# Antibody Fv design against a resolvase/invertase-type recombinase

The target is a resolvase/invertase-type recombinase catalytic domain-containing protein from Oscillospiraceae.

Target sequence: MRAWLYCRVTNGWDADSRDHLALQKAELERFCAEQGLTVAGATMVTGSGKKELQELVRSGVDQDAYDVLVGVSATRFGGDILSLLQMGKALAEQGKGLCMVRENISTHPDIVLQSVSEPSESQEMRGLSL

Starting Fv, with each chain numbered sequentially: VH: EVQLQQSGAELVRPGASVKLSCTASGFTGIWGKMHWVKQRPEQGLEWIGRIVPRSGVARYAPKFQDKATITADTSSNTAYLQLSSLTSEDTAVYYCTRLERKPSSSKIYWGQGTTLTVSS VL: DIQMTQTTSSLSASLGDRVTISCRASQDINNNLNWYQQKPDGTVKLLIYYASNLQSGVPSRFSGSGSGTDYSLTISNLEQEDIATYFCQQDRRLPWTFGGGTKLEIK

In silico complex, binder last:
Amino acid sequence: MRAWLYCRVTNGWDADSRDHLALQKAELERFCAEQGLTVAGATMVTGSGKKELQELVRSGVDQDAYDVLVGVSATRFGGDILSLLQMGKALAEQGKGLCMVRENISTHPDIVLQSVSEPSESQEMRGLSL
Amino acid sequence: EVQLQQSGAELVRPGASVKLSCTASGFTGIWGKMHWVKQRPEQGLEWIGRIVPRSGVARYAPKFQDKATITADTSSNTAYLQLSSLTSEDTAVYYCTRLERKPSSSKIYWGQGTTLTVSS
Amino acid sequence: DIQMTQTTSSLSASLGDRVTISCRASQDINNNLNWYQQKPDGTVKLLIYYASNLQSGVPSRFSGSGSGTDYSLTISNLEQEDIATYFCQQDRRLPWTFGGGTKLEIK
């Protein structure tokens, strides 16, 4: 299964953020290694990322460049829950998944969120926080 | 026990239409993608298109967009390939395949093939 | 579209031989390459996926290698049942494209 990493920050000068592009990419690469996913590529954005994300969704459909689009959190894909749901639906229509690592959410049935979420009773929500 | 069972051989006249079927058994999910492939001895293997059965959304190679229509019926786990305005160029063996990419593996299953003969 | 080329259309070898079948892509396909065996009766079987991963139930005498644009299937210790046509196929992009095939015959 091929993963495409999406990393975004609003402002590239806020280097103290834990969501810095390099930290996001590293977190997603660890997730892919744990899940057995192949990293097909990465999109790194400073700003709103609206145009870049729209093109990434289109290229996944038109070129079949990936099977799942992966980000560290829902807010990296934008702040609008309706837009996030619409994007997830558009990808699902083409048999592709959307994954948000920190929320432990996947729209792809074959990505079982079994990593640290297995019965430790850690109080982390498994795909229910959205 | 995973199988793709295709419909039987067809003999049809030029200008007619035909609908080939491919029934999947032994699958527990509907997330897989069903593909159709054409084989002729001198043209080799050509990808026609694929469908996502859950959504019904299909995609086609440009050369088949006006020739082929791919549909699916999730209640019967069956995908269909309809070919229109048949000519001798459509005489071939047609395969269905099912692609399932798991996190650390891929599974690709092939049907047995359906021979289509277009003859006057 | 990505063109797939198998320059060898037919190959003759003896039982027990080691043979290598080459496949070349017109652009980098990042190991998105599958190898298929088609028996004379038309039955098609996946041998290798993602350039080098052996499919479950396929004998270990089959192996895949390569990267970028150049890929190979190796069959060691040829057996009678290996009489078939072998195809490479890229799944990096739609449309899927296939090599022209290499027909393997045993002397």

Every structure here is predicted, and every binding outcome is inferred from those predictions rather than measured.

## Heavy-chain loops and the target's N-terminus

Step 1 makes the substitution heavy R54->F in CDR-H2, where the arginine has no lasting contact with the target. Once it is introduced, the Fv becomes a tighter binder in the prediction. Heavy F54 rests against target A92 and G95, whose small size probably lets a flat ring lie close to the backbone. Elsewhere, the heavy I30 backbone gains a hydrogen bond to target D110, heavy P103 trades packing against target M1 for I111, and heavy K102 loses its packing and salt bridge with target D110. This variant becomes the parent sequence, on which further changes are made.

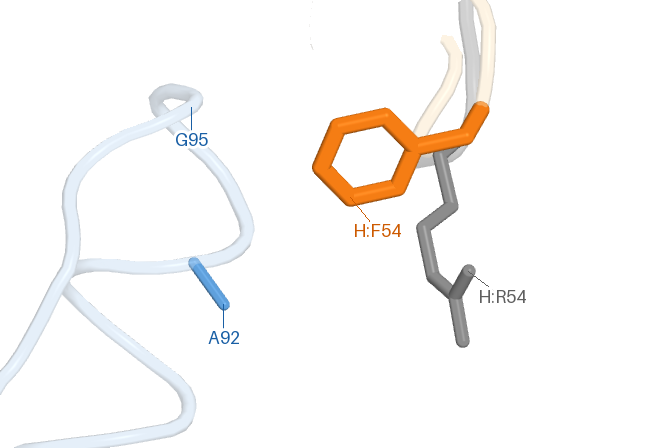
Heavy R54->F beside target A92 and G95, with the old side chain gray, the new one orange and target residues blue. Throughout, dashed lines are the polar contacts of just the one model drawn; the text follows the consensus of the predictions, so the two can differ.

Step 2 combines heavy R50->T, F54->A, R59->M and K102->D. In the parent sequence, heavy R50 hydrogen-bonds to target Q94, heavy F54 covers target A92 and G95, heavy R59 forms a salt bridge with target D62, and heavy K102 shares a backbone hydrogen bond with target M1. The predicted binding call is a large loss, and the set is dropped. No reliable bound arrangement emerges. Removing a ring and three positive charges may strip away both packing and attraction to the target's aspartates, but the effects cannot be separated.

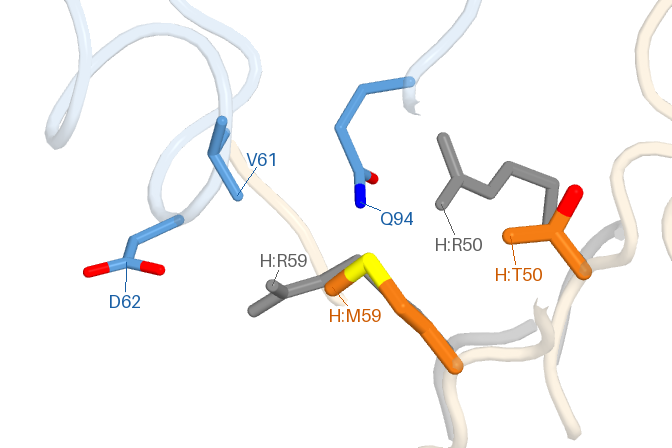
Heavy R59->M and R50->T, overlaid on the parent pose near target V61, D62 and Q94.

Step 3 introduces heavy K33->H, K102->W, P103->Y and S104->N. Heavy K33 bonds to the backbone of target Q94 and lies against G95, near the target's like-charged K96. Heavy K102 and P103 both make backbone hydrogen bonds with target M1, the proline also touches target L37, D110 and I111, and heavy S104 meets target G36. With these substitutions in place, the target is predicted to be engaged far worse than by the parent sequence, which is kept. The Fv has no dependable placement, possibly because larger side chains crowd a stretch of CDR-H3 that approaches the target closely.

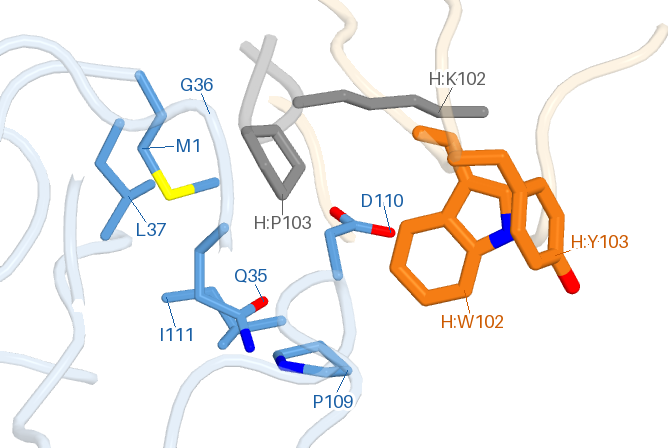
Heavy P103->Y and K102->W, overlaid on the parent pose near target M1, L37, D110 and I111.

## Light-chain loops and CDR-H3 around target R2

Step 4 makes light R93->I in CDR-L3, where the arginine leans against target Q63. Evaluated for its computed effect on binding, the substitution is neutral, and it is not carried forward. Isoleucine keeps the same contact, which suggests that this packing needs no positive charge. Heavy R101 gains a salt bridge with target D64 and the light R92 backbone gains a hydrogen bond to target R2, without evident benefit.

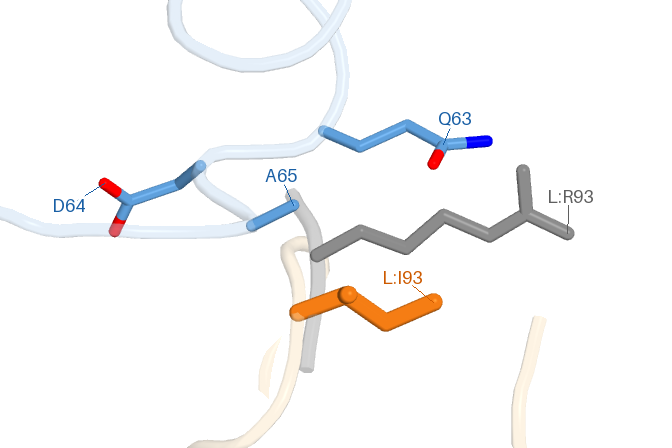
Light R93->I beside target Q63, D64 and A65.

Step 5 makes light D91->Y, at a residue whose backbone hydrogen-bonds to target R2. In the model, this renders the Fv far less sticky toward the target, so the aspartate stays. The variant's binding position is uncertain. Tyrosine could in principle make the same backbone bond, so the likelier causes are its bulk or the loss of a negative charge near the target's arginine.

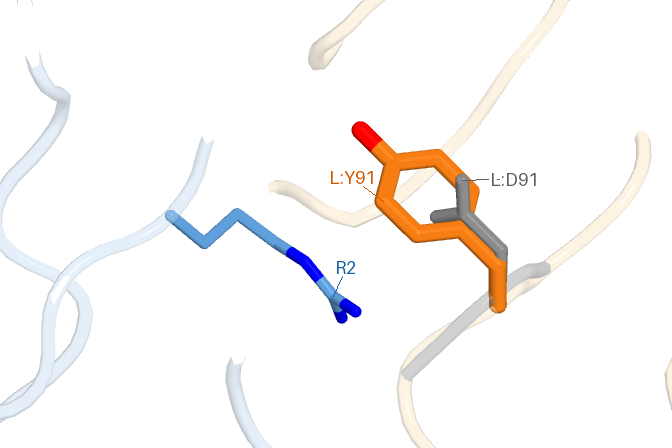
Light D91->Y, overlaid on the parent pose beside target R2.

Step 6 makes heavy P103->Y alone. The proline shares a backbone hydrogen bond with target M1 and nestles against target L37, D110 and I111. Judging by the prediction, the substitution probably impairs binding severely, and it is discarded. No well-defined complex results. Proline is compact and restricts the backbone, so tyrosine may both overfill the site and loosen the loop. This substitution could by itself account for step 3, though that does not show the others there to be harmless.

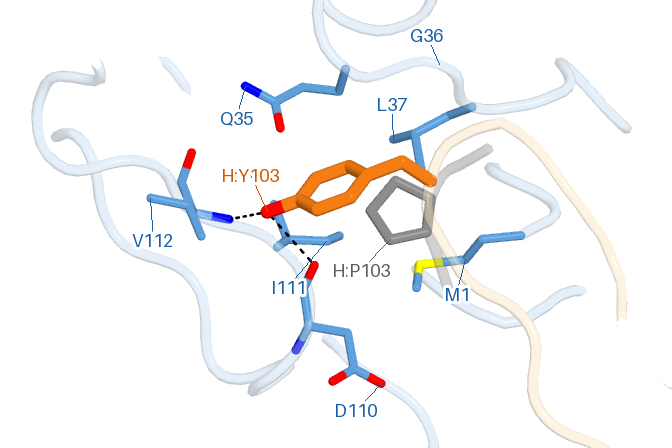
Heavy P103->Y with target M1, L37, D110 and I111.

Step 7 pairs heavy V57->A with light N32->Y. Heavy V57 only grazes target E93 and Q94, while light N32 hydrogen-bonds to target R2. Once the pair is introduced, the Fv is predicted to bind more tightly, and it becomes the parent sequence. Light Y32 lies across target R2, T38 and A40, hydrogen-bonding to T38 and the A40 backbone, while heavy A57 stays peripheral. Heavy K33 and light N30 gain hydrogen bonds to the backbones of target G95 and V39, respectively, and heavy R101 now touches target R2. The tyrosine's longer reach is a plausible explanation, but neither substitution is tested alone.

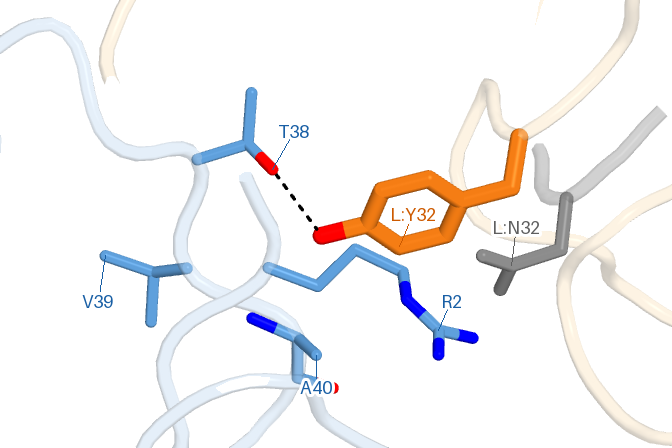
Light N32->Y beside target R2, T38, V39 and A40.

Step 8 pairs heavy K102->L with light R92->E. Heavy K102 has its backbone bond with target M1, while light R92 bonds through its backbone to target R2 and through its side chain to the backbone of target A40. The computed binding call is a large loss, and neither is kept. The model cannot place the Fv with confidence. Both changes make the binder more negative near a site with several acidic residues, and glutamate cannot donate hydrogen bonds as arginine does. Either effect might contribute.

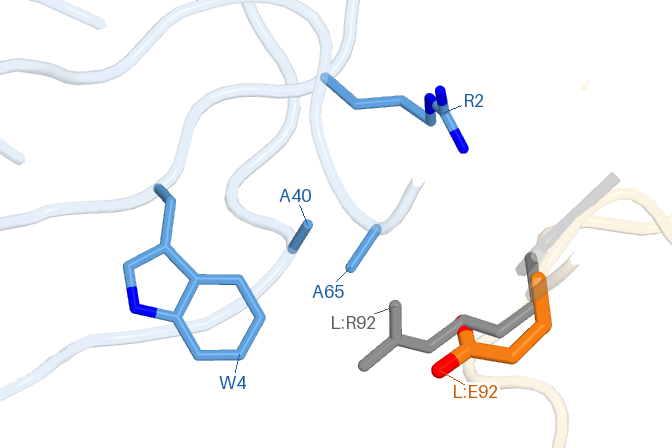
Light R92->E, overlaid on the parent pose near target R2, W4, A40 and A65.

Step 9 makes heavy R101->I. The arginine lies against target M1, R2 and D67 and forms a salt bridge with D67, despite the nearby positive charge of target R2. With isoleucine in place, the target is expected to be engaged far worse than by the parent sequence, so arginine remains. No trustworthy pose is found. The salt bridge and the long side chain probably matter more than any relief from charge repulsion.

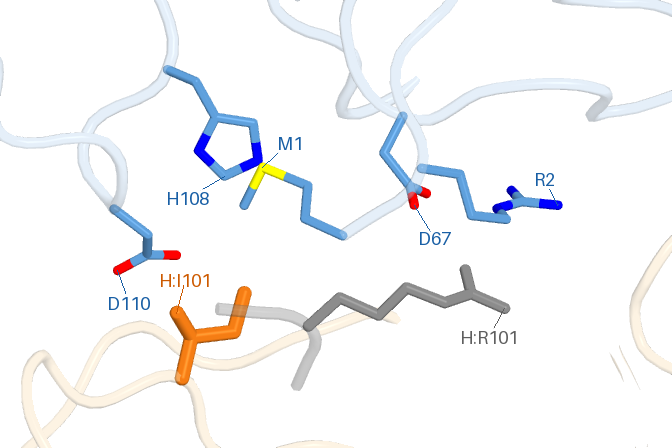
Heavy R101->I, overlaid on the parent pose near target M1, R2 and D67.

Step 10 makes heavy S104->D, where the serine sits against target G36. When its effect on binding is modelled, the call is strongly unfavorable, and serine is retained. The bound arrangement is unresolved. A close approach to glycine may leave too little room, or too little water, for a larger, charged side chain.

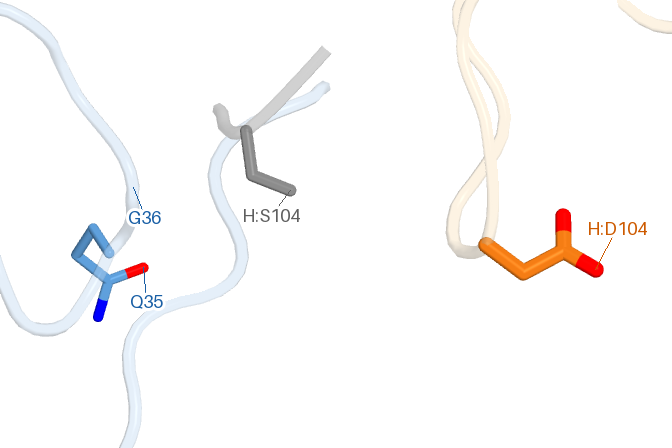
Heavy S104->D, overlaid on the parent pose beside target Q35 and G36.

## CDR-H1, CDR-H2 and their neighboring loops

Step 11 pairs heavy I30->L with heavy S55->A. Heavy I30 touches target P109, and heavy S55 contacts target E93 and hydrogen-bonds to its backbone. The pair is predicted to render the Fv much less sticky toward the target and is set aside. There is no reliable complex to inspect. Alanine lacks the serine's hydrogen-bonding hydroxyl, and leucine branches differently from isoleucine, so either modest change might disturb the fit.

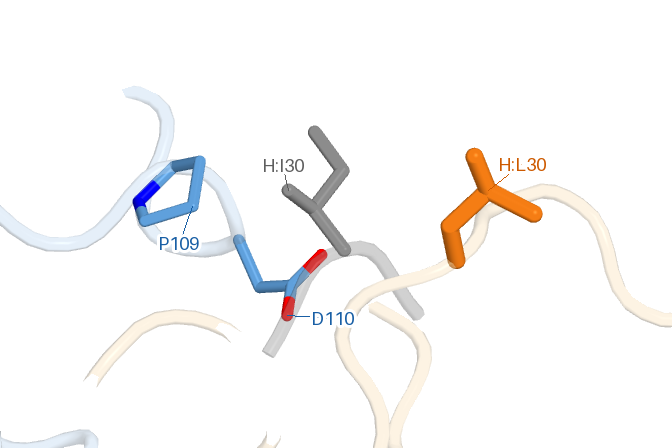
Heavy I30->L, overlaid on the parent pose near target P109 and D110.

Step 12 combines heavy K33->R, R50->S, A57->G and R101->N. Heavy K33 touches target G95 and bonds to its backbone, heavy R50 and A57 brush target Q94 (the alanine also E93), and heavy R101 contacts target M1 and R2 while pairing with D67. On the computed evidence, the set probably impairs binding greatly, and the parent sequence stands. The Fv finds no convincing position. Losing the heavy R101 salt bridge is a reasonable suspect given step 9, although the other changes may add to the damage.

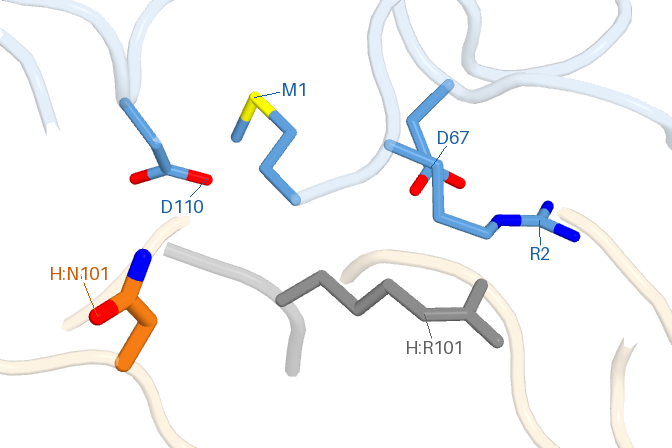
Heavy R101->N, overlaid on the parent pose near target M1, R2, D67 and D110.

Step 13 combines heavy W31->Y and S106->Q with light Y32->N and R93->I. Heavy W31 lies against target A92, G95, K96, H108 and P109, while heavy S106 makes no consistent contact. Light Y32 spans target R2, T38 and A40, and light R93 touches and hydrogen-bonds to target Q63. Once these substitutions are introduced, the Fv becomes a tighter predicted binder, and all four enter the parent sequence.

Heavy Y31 covers the same patch as the tryptophan, heavy Q106 still has no regular partner, light N32 only skims target R2, and light I93 rests on target Q63. Heavy K33 and R50 gain salt bridges with target D64, and heavy K102 regains packing against target D110. In exchange, heavy K33 leaves target G95 and heavy P103 loses its backbone bond with target M1. The substituted residues' own contacts do not explain the gain, which may come indirectly from the new charge pairing.

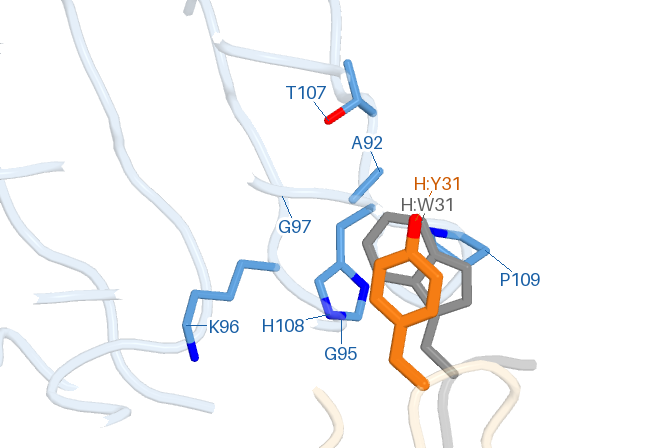
Heavy W31->Y among target A92, G95, K96, H108 and P109.

Step 14 combines heavy Y31->F and K102->R with light R92->N and I93->N. Heavy Y31 occupies the patch around target G95 and P109, and heavy K102 contacts target M1 and D110. Light R92 lightly touches target R2 and Q63 to A65, and light I93 meets target Q63. The predicted binding call is a large loss, and the set is dropped.

The Fv shifts, leaving heavy F31 without a stable contact and the other new residues with only glancing ones. Also lost are the heavy R50 salt bridge with target D64, heavy R101 packing against target R2, and the heavy S104 backbone bond with target G36. Tyrosine and tryptophan both have a polar group that phenylalanine lacks, which might matter at heavy 31, but that change is not isolated.

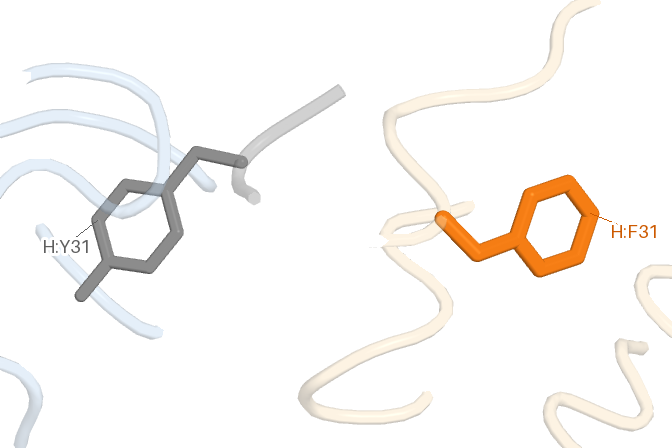
Heavy Y31->F, with the parent Fv overlaid on the variant's pose and no target residue near enough to draw.

Step 15 combines heavy Y31->W, R50->N and S104->V with light I93->L. Heavy Y31 covers its usual patch, heavy R50 pairs with target D64 and bonds to Q94, heavy S104 shares a backbone bond with target G36, and light I93 touches target Q63. With this set in place, the target is engaged far worse in the model than by the parent sequence, which is kept.

Heavy W31 retains the patch, but heavy N50 loses contact, heavy V104 merely rests against target G36, and light L93 moves to target A65. Heavy I30 leaves target P109, while heavy R59 gains packing against target V61 and D62 and heavy R101 gains a salt bridge with target D64. Since earlier parent sequences carry tryptophan, the lost polar bonds at heavy 50 and 104 seem the likelier causes.

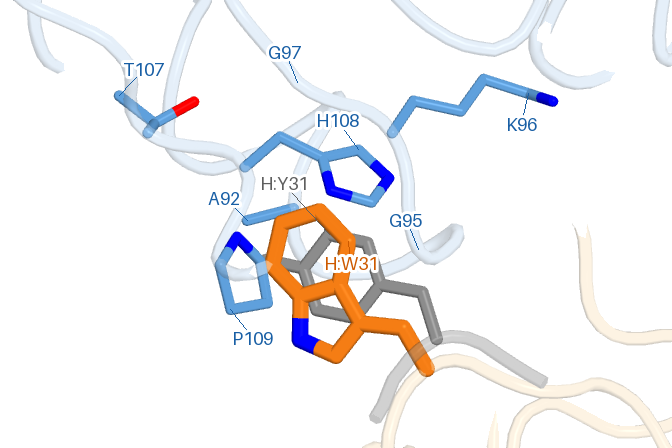
Heavy Y31->W among target A92, G95, K96, H108 and P109.

## The whole interface

The best design comes from step 13. It is predicted to bind far better than the starting Fv, with a confidently modelled interface. It carries heavy W31->Y, R54->F, V57->A and S106->Q and light R93->I, with light 32 back at its original asparagine.

Final Fv: VH: EVQLQQSGAELVRPGASVKLSCTASGFTGIYGKMHWVKQRPEQGLEWIGRIVPFSGAARYAPKFQDKATITADTSSNTAYLQLSSLTSEDTAVYYCTRLERKPSSQKIYWGQGTTLTVSS VL: DIQMTQTTSSLSASLGDRVTISCRASQDINNNLNWYQQKPDGTVKLLIYYASNLQSGVPSRFSGSGSGTDYSLTISNLEQEDIATYFCQQDRILPWTFGGGTKLEIK

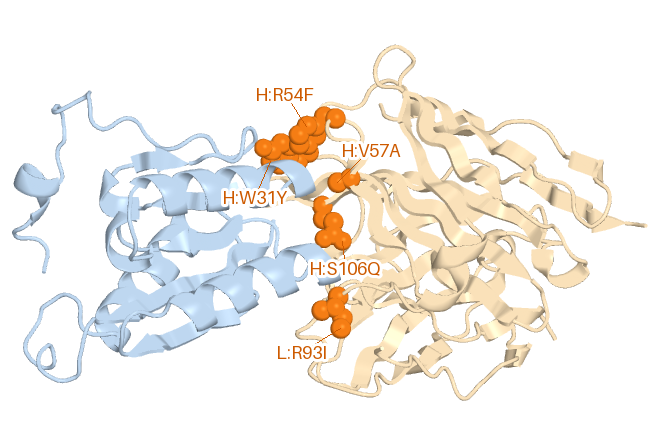
The final complex, with the target pale blue, the binder pale orange and side chains that differ from the start shown as orange spheres.

The predictions favor aromatic packing around target A92 and G95, with phenylalanine at heavy 54 and tyrosine or tryptophan at heavy 31. In CDR-H3 they favor heavy R101 for pairing with target D67, compact heavy P103 against target L37 and D110, and small, neutral heavy S104 beside target G36. Light D91 is preferred near target R2, whereas light 93 accepts arginine or isoleucine.

With less certainty, because the evidence comes from combined substitutions, the predictions favor positive side chains at heavy 33, 50, 59 and 102, facing target D62, D64 and D110. The same caution applies to keeping heavy I30 against target P109 and the heavy S55 hydroxyl at the backbone of target E93. The changes most clearly disfavored are a bulky ring at heavy 103 or light 91, a negative charge at heavy 104, and a shorter hydrophobic side chain in place of heavy R101.